# Fitting a nanobody to an autophagy-related protein

An aspartate sits in a charged loop of the target, an autophagy-related protein, beside a largely nonpolar surface. Our nanobody lies across both. Every structure and binding effect here is a prediction, and none of these binders has been made or assayed.

Target: MSKPSYKTKHSFERRQAEYNRIREKFSDRVPVIVEKAERSDIADIDKKKYLVPGDLSVAKFLFVVRHRIRLSEDKDIFGFVHNNQSPVVASALMSSLYEEHKDEDGFLYMTYNEEKPLDN

Starting nanobody: DVQLVESGGGLVQPGGSLRLSCAASGFTFRDYTMGWFRQAPGKEREFIGAIFAGGDSTYYADSEQGRFTISRDNSKNTLYLQMNSLRPEDTAVYYCAKGGIYSVNIRSPKFVDYWGQGTLVTVSS

Predicted complex (target, then binder):
């Protein structure tokens, strides 16, 4: 049995209700679900749900993630949207990423991976 | 073509201060994590600190004692290292470093895309 994703574990209605409660209380924060990329050997994160400032960079957010998973300093971490399909540049703002890629339930879904994205 | 040109090195007395600059060209400077390393005679290249892409947040080597401050000026495509309370053991060649577009971590030399040529700082009485 594979490890269930956040969307598999929680119904759309529950996720949307949670988003609505968050938005009522924290209207200026970006609600993010972050998960390990499927089939990655990188460590799992213990906390998946974050409320982040909109002006936080992806670089800074991923630095927080690497700290929580105790990633060794000789490894890097890379962020993705669309279920590990679309790499996110380090300089992007969390608010911009949110507006472009937020889910219908109101959350931004990100994955992290240790494998460097392909050069184009 | 990517170029990183360090300047501001020189001879300084113990307790003195220096500000190093790294002029960058050939890439969109604000989009990259940038950092400073140094290499003392007979030692391996040592991470000093870095400043994140997309913002002003910095991180430093665990051994850093608060004497050095990294900043950037995106309008001038320039990275800075302010060094205060300099000591003889700070004598080294100081290198500007550029990370990749997706990269967060440049603590290890293997994550550095491009290096500058270095600028020599000598601290002696």
């Amino acid at each position: 049995m594979s490890k269930p994703s956040y969307k598999t574990k929680h119904s759309f209605e529950r996720r949307q209700a949670e988003y609505n409660r968050i938005r009522e209380k924290f209207s200026d924060r970006v609600p993010v679900i972050v998960e390990k990329a499927e089939r990655s050997d990188i460590a799992d994160i213990d906390k998946k749900k974050y409320l982040v400032p909109g002006d936080l960079s992806v670089a800074k957010f991923l630095f927080v993630v690497r700290h929580r998973i105790r990633l060794s300093e000789d490894k890097d971490i890379f962020g993705f949207v669309h279920n590990n399909q679309s790499p996110v540049v380090a300089s992007a703002l969390m608010s911009s990423l949110y507006e472009e890629h937020k889910d219908e339930d109101g959350f931004l879904y990100m994955t992290y991976n240790e494998e460097k994205p392909l050069d184009n | 073509d990517v170029q990183l040109v360090e300047s501001g090195g020189g001879l300084v007395q113990p307790g003195g201060s220096l500000r190093l600059s790294c002029a960058a060209s050939g890439f969109t400077f604000r989009d990259y994590t940038m950092g400073w390393f140094r290499q003392a005679p007979g030692k391996e290249r040592e991470f000093i600190g870095a400043i994140f892409a997309g913002g002003d947040s910095t991180y430093y080597a665990d051994s850093e004692q608060g004497r050095f401050t990294i900043s950037r000026d995106n309008s001038k495509n320039t990275l800075y290292l302010q060094m205060n309370s300099l000591r003889p053991e700070d004598t080294a060649v100081y290198y500007c470093a550029k990370g990749g577009i997706y990269s967060v971590n440049i603590r290890s030399p293997k994550f550095v895309d491009y290096w500058g040529q270095g600028t020599l700082v000598t601290v002696s009485s």

Numbering runs sequentially along each chain, without an antibody scheme. Each step makes substitutions in the template, the best nanobody so far.

## Y59L + Y102L

Q: Y59 in CDR2 rests on target F63, while Y102 in CDR3 covers target F78, P87, V88, V89 and P117. What happens with leucines?

A: The design ranks far lower. Both leucines keep most of the packing, though L102 loses V88. The broader rings may fit better, but we cannot tell which matters.

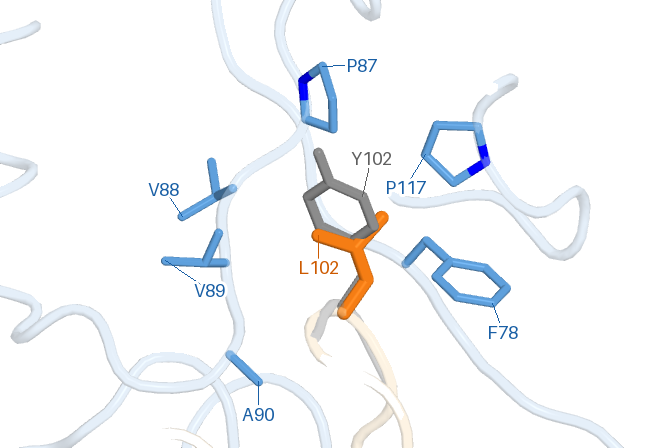
Y102L, with the old side chain gray, the new one orange, and target F78, P87, V88, V89, A90 and P117 blue. The close-ups each come from a single predicted structure, whose polar contacts are dashed; the text follows the consensus of the predictions, so the two can differ.

## Y102V + V104I

Q: Y102 covers the target's F78 patch. V104, also in CDR3, touches target helix residues A59 and L62. Suppose one shrinks and the other grows?

A: It underperforms badly in silico. No reliable binding arrangement emerges, so contacts cannot tell us why.

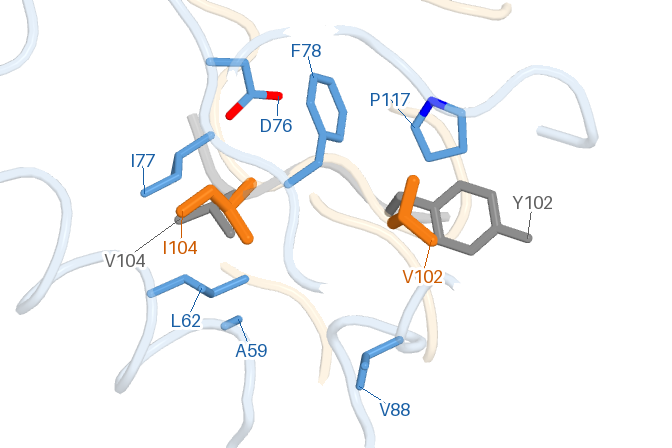
Y102V + V104I near target A59, L62 and F78.

## V104T + N105H

Q: V104 meets target A59 and L62. Its neighbour N105 touches target R66 and D76 and hydrogen-bonds to the E73 and K75 backbone. How do threonine and histidine compare?

A: They rank about level, and the template stays. Threonine, shaped like valine, keeps the packing and hydrogen-bonds to target D76 and the I77 backbone. Histidine trades the E73 bond for one to R66, so gains may offset losses.

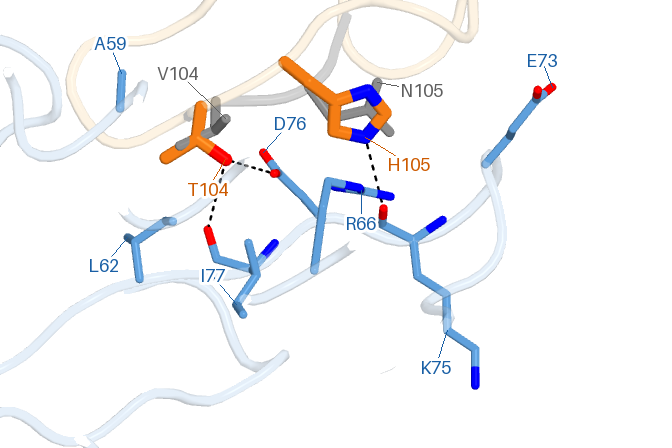
V104T + N105H among target L62, R66, D76 and I77.

## Y102P + F111M

Q: Y102 lies on the target's F78 patch, and F111 in CDR3 on target D74, K75 and D76. What if both rings are replaced?

A: The variant ranks much lower and cannot be placed with confidence. Proline may distort CDR3, though methionine could share the blame.

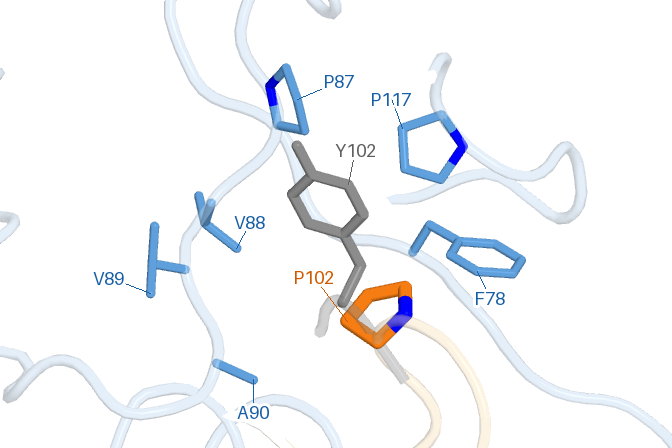
Y102P beside target F78, P87 and P117.

## G54Y + N105S

Q: G54 in CDR2 grazes target S57, S91 and L93, while N105 bonds to the charged loop. What do tyrosine and serine bring?

A: The ranking hardly moves, so neither is kept. Y54 only brushes S91, and S105 retains just its backbone bond to target D76. Binder D31 releases S91, but binder D56 gains a salt bridge to target K60, perhaps compensating.

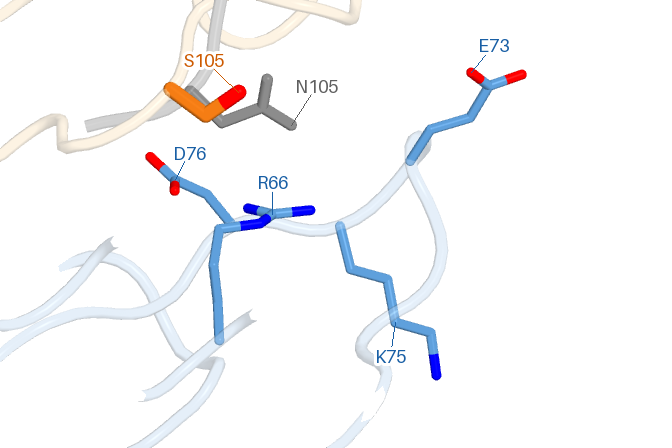
N105S with target R66, E73, K75 and D76.

## V104K + N105L

Q: V104 sits against target A59 and L62, and N105 bonds to the target's loop backbone. What if the first becomes charged and the second greasy?

A: This pair ranks far below the template, with no dependable model of the complex. Burying a charge and removing hydrogen-bonding groups are both plausible costs.

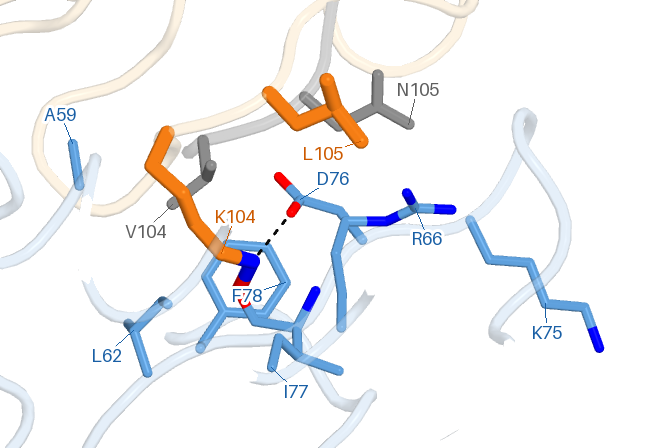
V104K + N105L near target A59, L62, K75 and D76.

## S103G + R107H

Q: In CDR3, S103 hydrogen-bonds to target D76, and R107 skims target F63 and E73. How do smaller residues fare?

A: The design ranks higher and becomes the template. G103 makes only light contact, while H107 hydrogen-bonds to E73. That bond may help, as may glycine's backbone freedom.

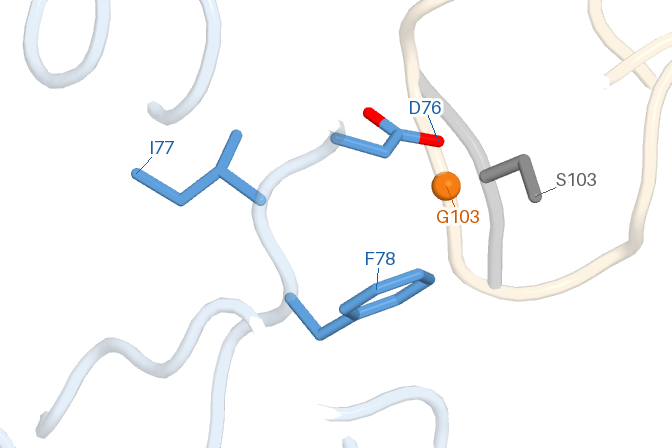
S103G beside target D76, I77 and F78.

## D31S + G103S

Q: D31 in CDR1 hydrogen-bonds to target S91, and G103 lies lightly against target D76, I77, F78 and A90. What about serine at both?

A: It underperforms in silico. S31 loses the S91 bond, and S103 does not recover its earlier bond to D76. Either substitution could be responsible.

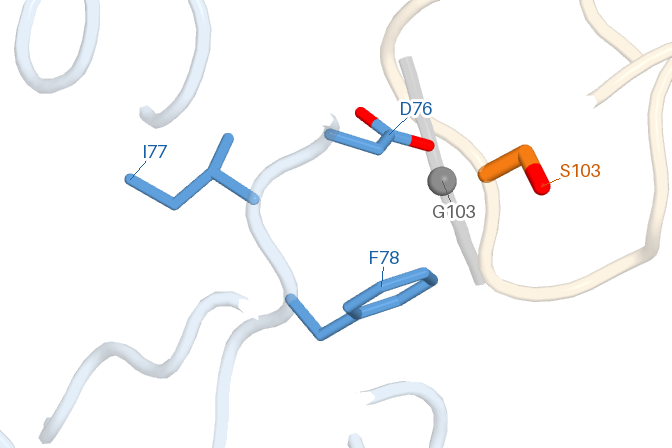
G103S with target D76, I77 and F78.

## T33S + S57D

Q: T33 in CDR1 has no lasting target contact, while binder S57 in CDR2 touches target K60. What follows from trimming one and making the other acidic?

A: This version outperforms the template in silico and replaces it. S33 grazes target A59, and D57 still touches K60, where opposite charges may help even without a salt bridge. A like-charge approach between binder D62 and target E73 also disappears.

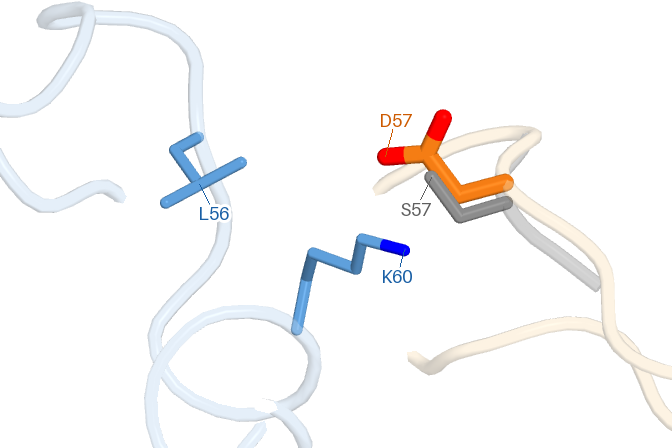
S57D near target L56 and K60.

## Y102R + G103Y

Q: Y102 spans the target's F78 patch, which G103 only brushes. What if arginine comes in and tyrosine moves one place along?

A: The result ranks far lower. R102 forms a salt bridge with target D119 but gives up V88 and V89, and Y103 meets target F78 and K116. Lost packing or bulk at 103 may outweigh these gains.

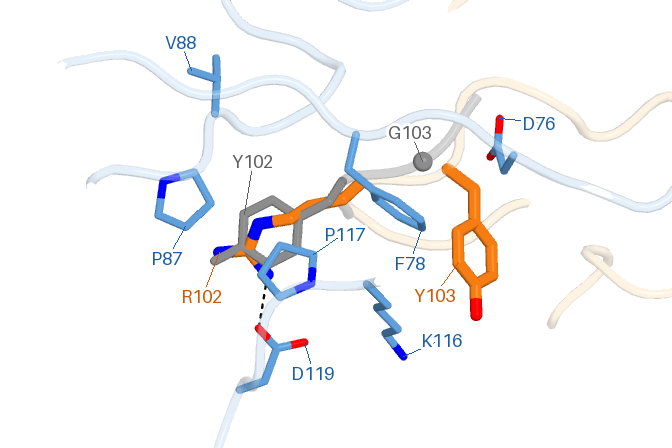
Y102R + G103Y among target F78, K116 and D119.

## H107L + F111K

Q: H107 bonds to target E73, and F111 lies along target D74, K75 and D76. How do leucine and lysine suit this acidic stretch?

A: They rank lower. L107 shifts to target F63 and R66, and K111 pairs with D76, but binder K110 lets go of D74. The salt bridge apparently does not repay the lost bonds to E73 and D74.

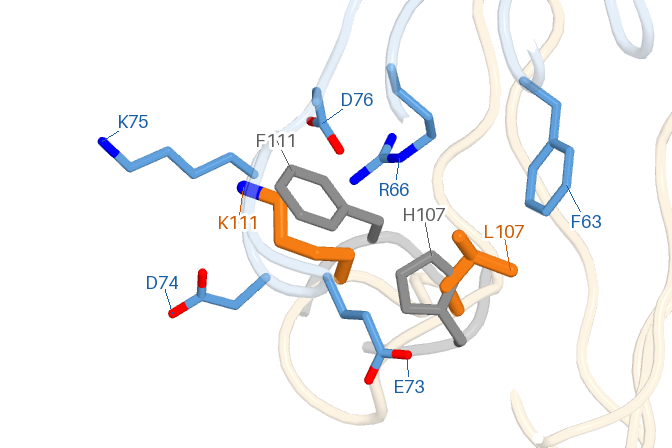
H107L + F111K with target F63, R66, E73, D74 and D76.

## V104L + F111Q

Q: V104 contacts target A59 and L62, and F111 covers the charged loop. Where do leucine and glutamine leave us?

A: Much lower in the ranking. L104 also reaches target F63, but Q111 touches only target D76, and binder N105 and H107 lose their bonds to target E73. Extra bulk or the missing ring may unseat CDR3.

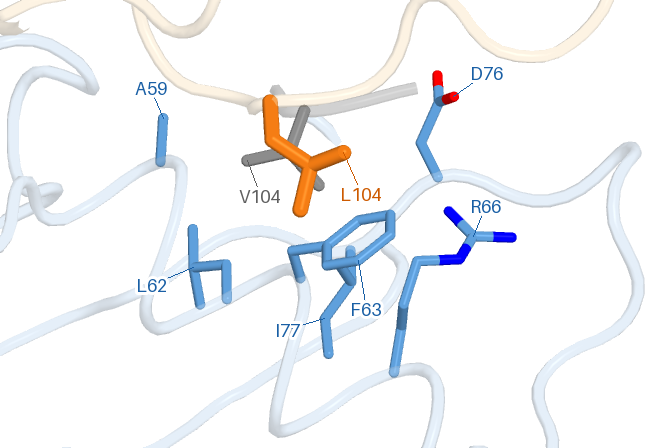
V104L against target A59, L62 and F63.

## G103S + H107S

Q: G103 passes close to target D76 and F78, and H107 bonds to target E73. What does a pair of serines do?

A: The design underperforms in silico. S103 adds no hydrogen bond, and S107 scarcely reaches E73. Losing histidine's bond or glycine's flexibility could explain it.

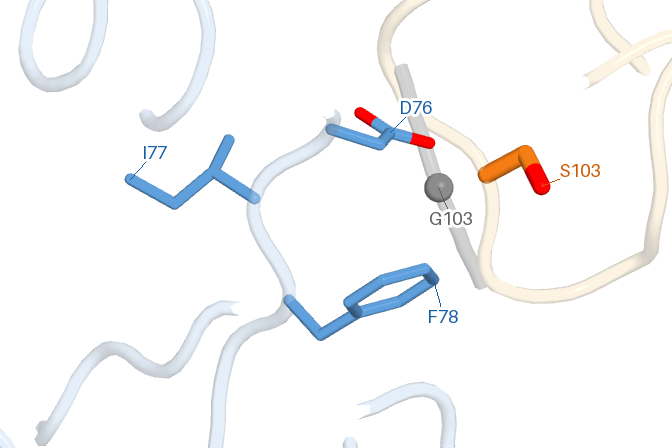
G103S alongside target D76, I77 and F78.

## G103Y + H107R

Q: Again G103 skims target D76 and F78, and H107 holds target E73. And with larger side chains?

A: These rank far lower. Y103 presses on target D76, F78 and K116, while R107 approaches the like-charged target R66. Binder N105 loses its bonds to the target backbone, suggesting that crowding or repulsion displaces CDR3.

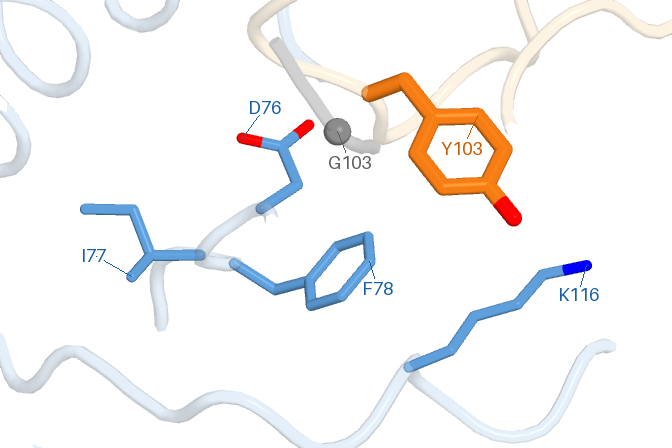
G103Y near target D76, F78 and K116.

## Y102N + H107F

Q: Y102 covers the target's F78 patch, and H107 bonds to target E73. What if the first turns small and polar, the second nonpolar?

A: It roughly ties, leaving the template unchanged. N102 leaves the patch and bonds to the target A90 backbone, which binder I101 releases. F107 rests on target R66 and E73. These contacts may compensate, so tyrosine is not indispensable at 102.

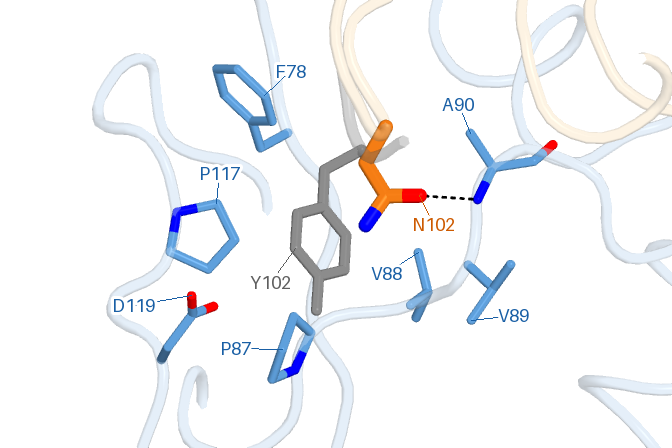
Y102N with target F78, V89 and A90.

## F29I + I101R

Q: F29 in CDR1 makes no persistent target contact. I101 in CDR3 touches target V89 and bonds backbone to backbone with target A90. What do isoleucine and arginine change?

A: The design ranks higher, and both substitutions are carried forward. R101 keeps the same contacts, I29 gains none, and binder D31 loses target S91. The contacts do not explain the improvement.

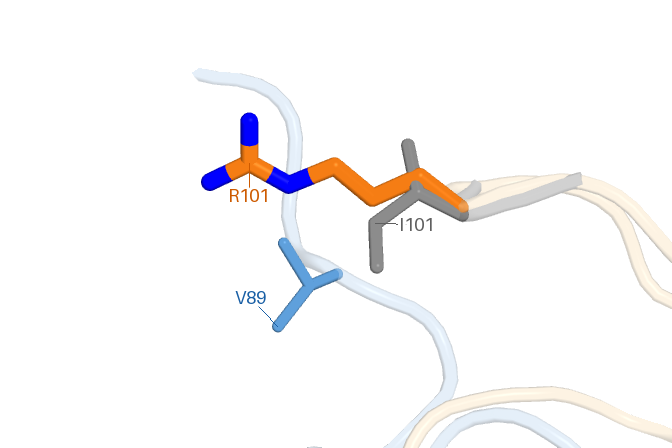
I101R beside target V89.

## D57G + N105E

Q: D57 touches target K60, and N105 bonds to the backbone of target E73 and K75. Suppose the negative charge moves from 57 to 105?

A: It underperforms heavily in silico. E105 forms a salt bridge with target R66, but glutamate lacks asparagine's hydrogen-bond donor, and the E73 and K75 bonds vanish. G57 also loses K60, so both changes may contribute.

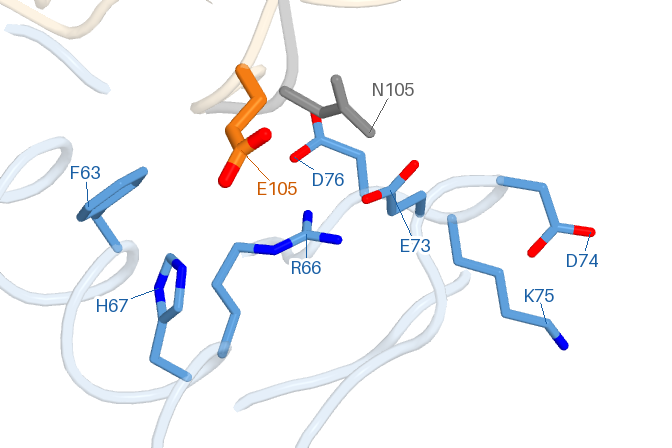
N105E among target R66, E73, K75 and D76.

## What this target wants

The best design carries F29I + T33S + S57D + I101R + S103G + R107H. It ranks far higher than the start, with a confidently predicted interface.

Its sequence: DVQLVESGGGLVQPGGSLRLSCAASGFTIRDYSMGWFRQAPGKEREFIGAIFAGGDDTYYADSEQGRFTISRDNSKNTLYLQMNSLRPEDTAVYYCAKGGRYGVNIHSPKFVDYWGQGTLVTVSS

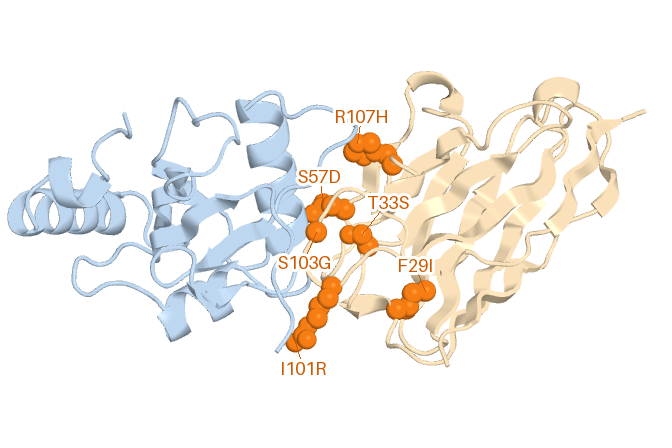
The whole complex, with the target pale blue, the binder pale orange and the side chains changed from the start as orange spheres.

Substitutions come in pairs here, so preferences at single positions are inferences. The predictions favor a CDR3 that follows the target's E73 to D76 loop closely: a hydrogen-bonding asparagine at binder position 105, histidine at 107, lysine at 110 and phenylalanine at 111. Histidine and serine appear tolerable at 105.

On the nonpolar surface, they favor a compact, branched residue at 104, valine or threonine, against target A59 and L62. Glycine suits 103, and tyrosine at 102 covers the target's F78 patch, with asparagine holding level in its one pairing. Position 101 bonds to target A90 through its backbone with either isoleucine or arginine. In CDR2, aromatic F52 and Y59 cover target F63, and acidic D57 faces target K60.

The predictions disfavor bulk at 103, anything larger than valine at 104, leucine or glutamate at 105, and losing the ring at 111. They also warn against buying a salt bridge at the price of existing packing and hydrogen bonds.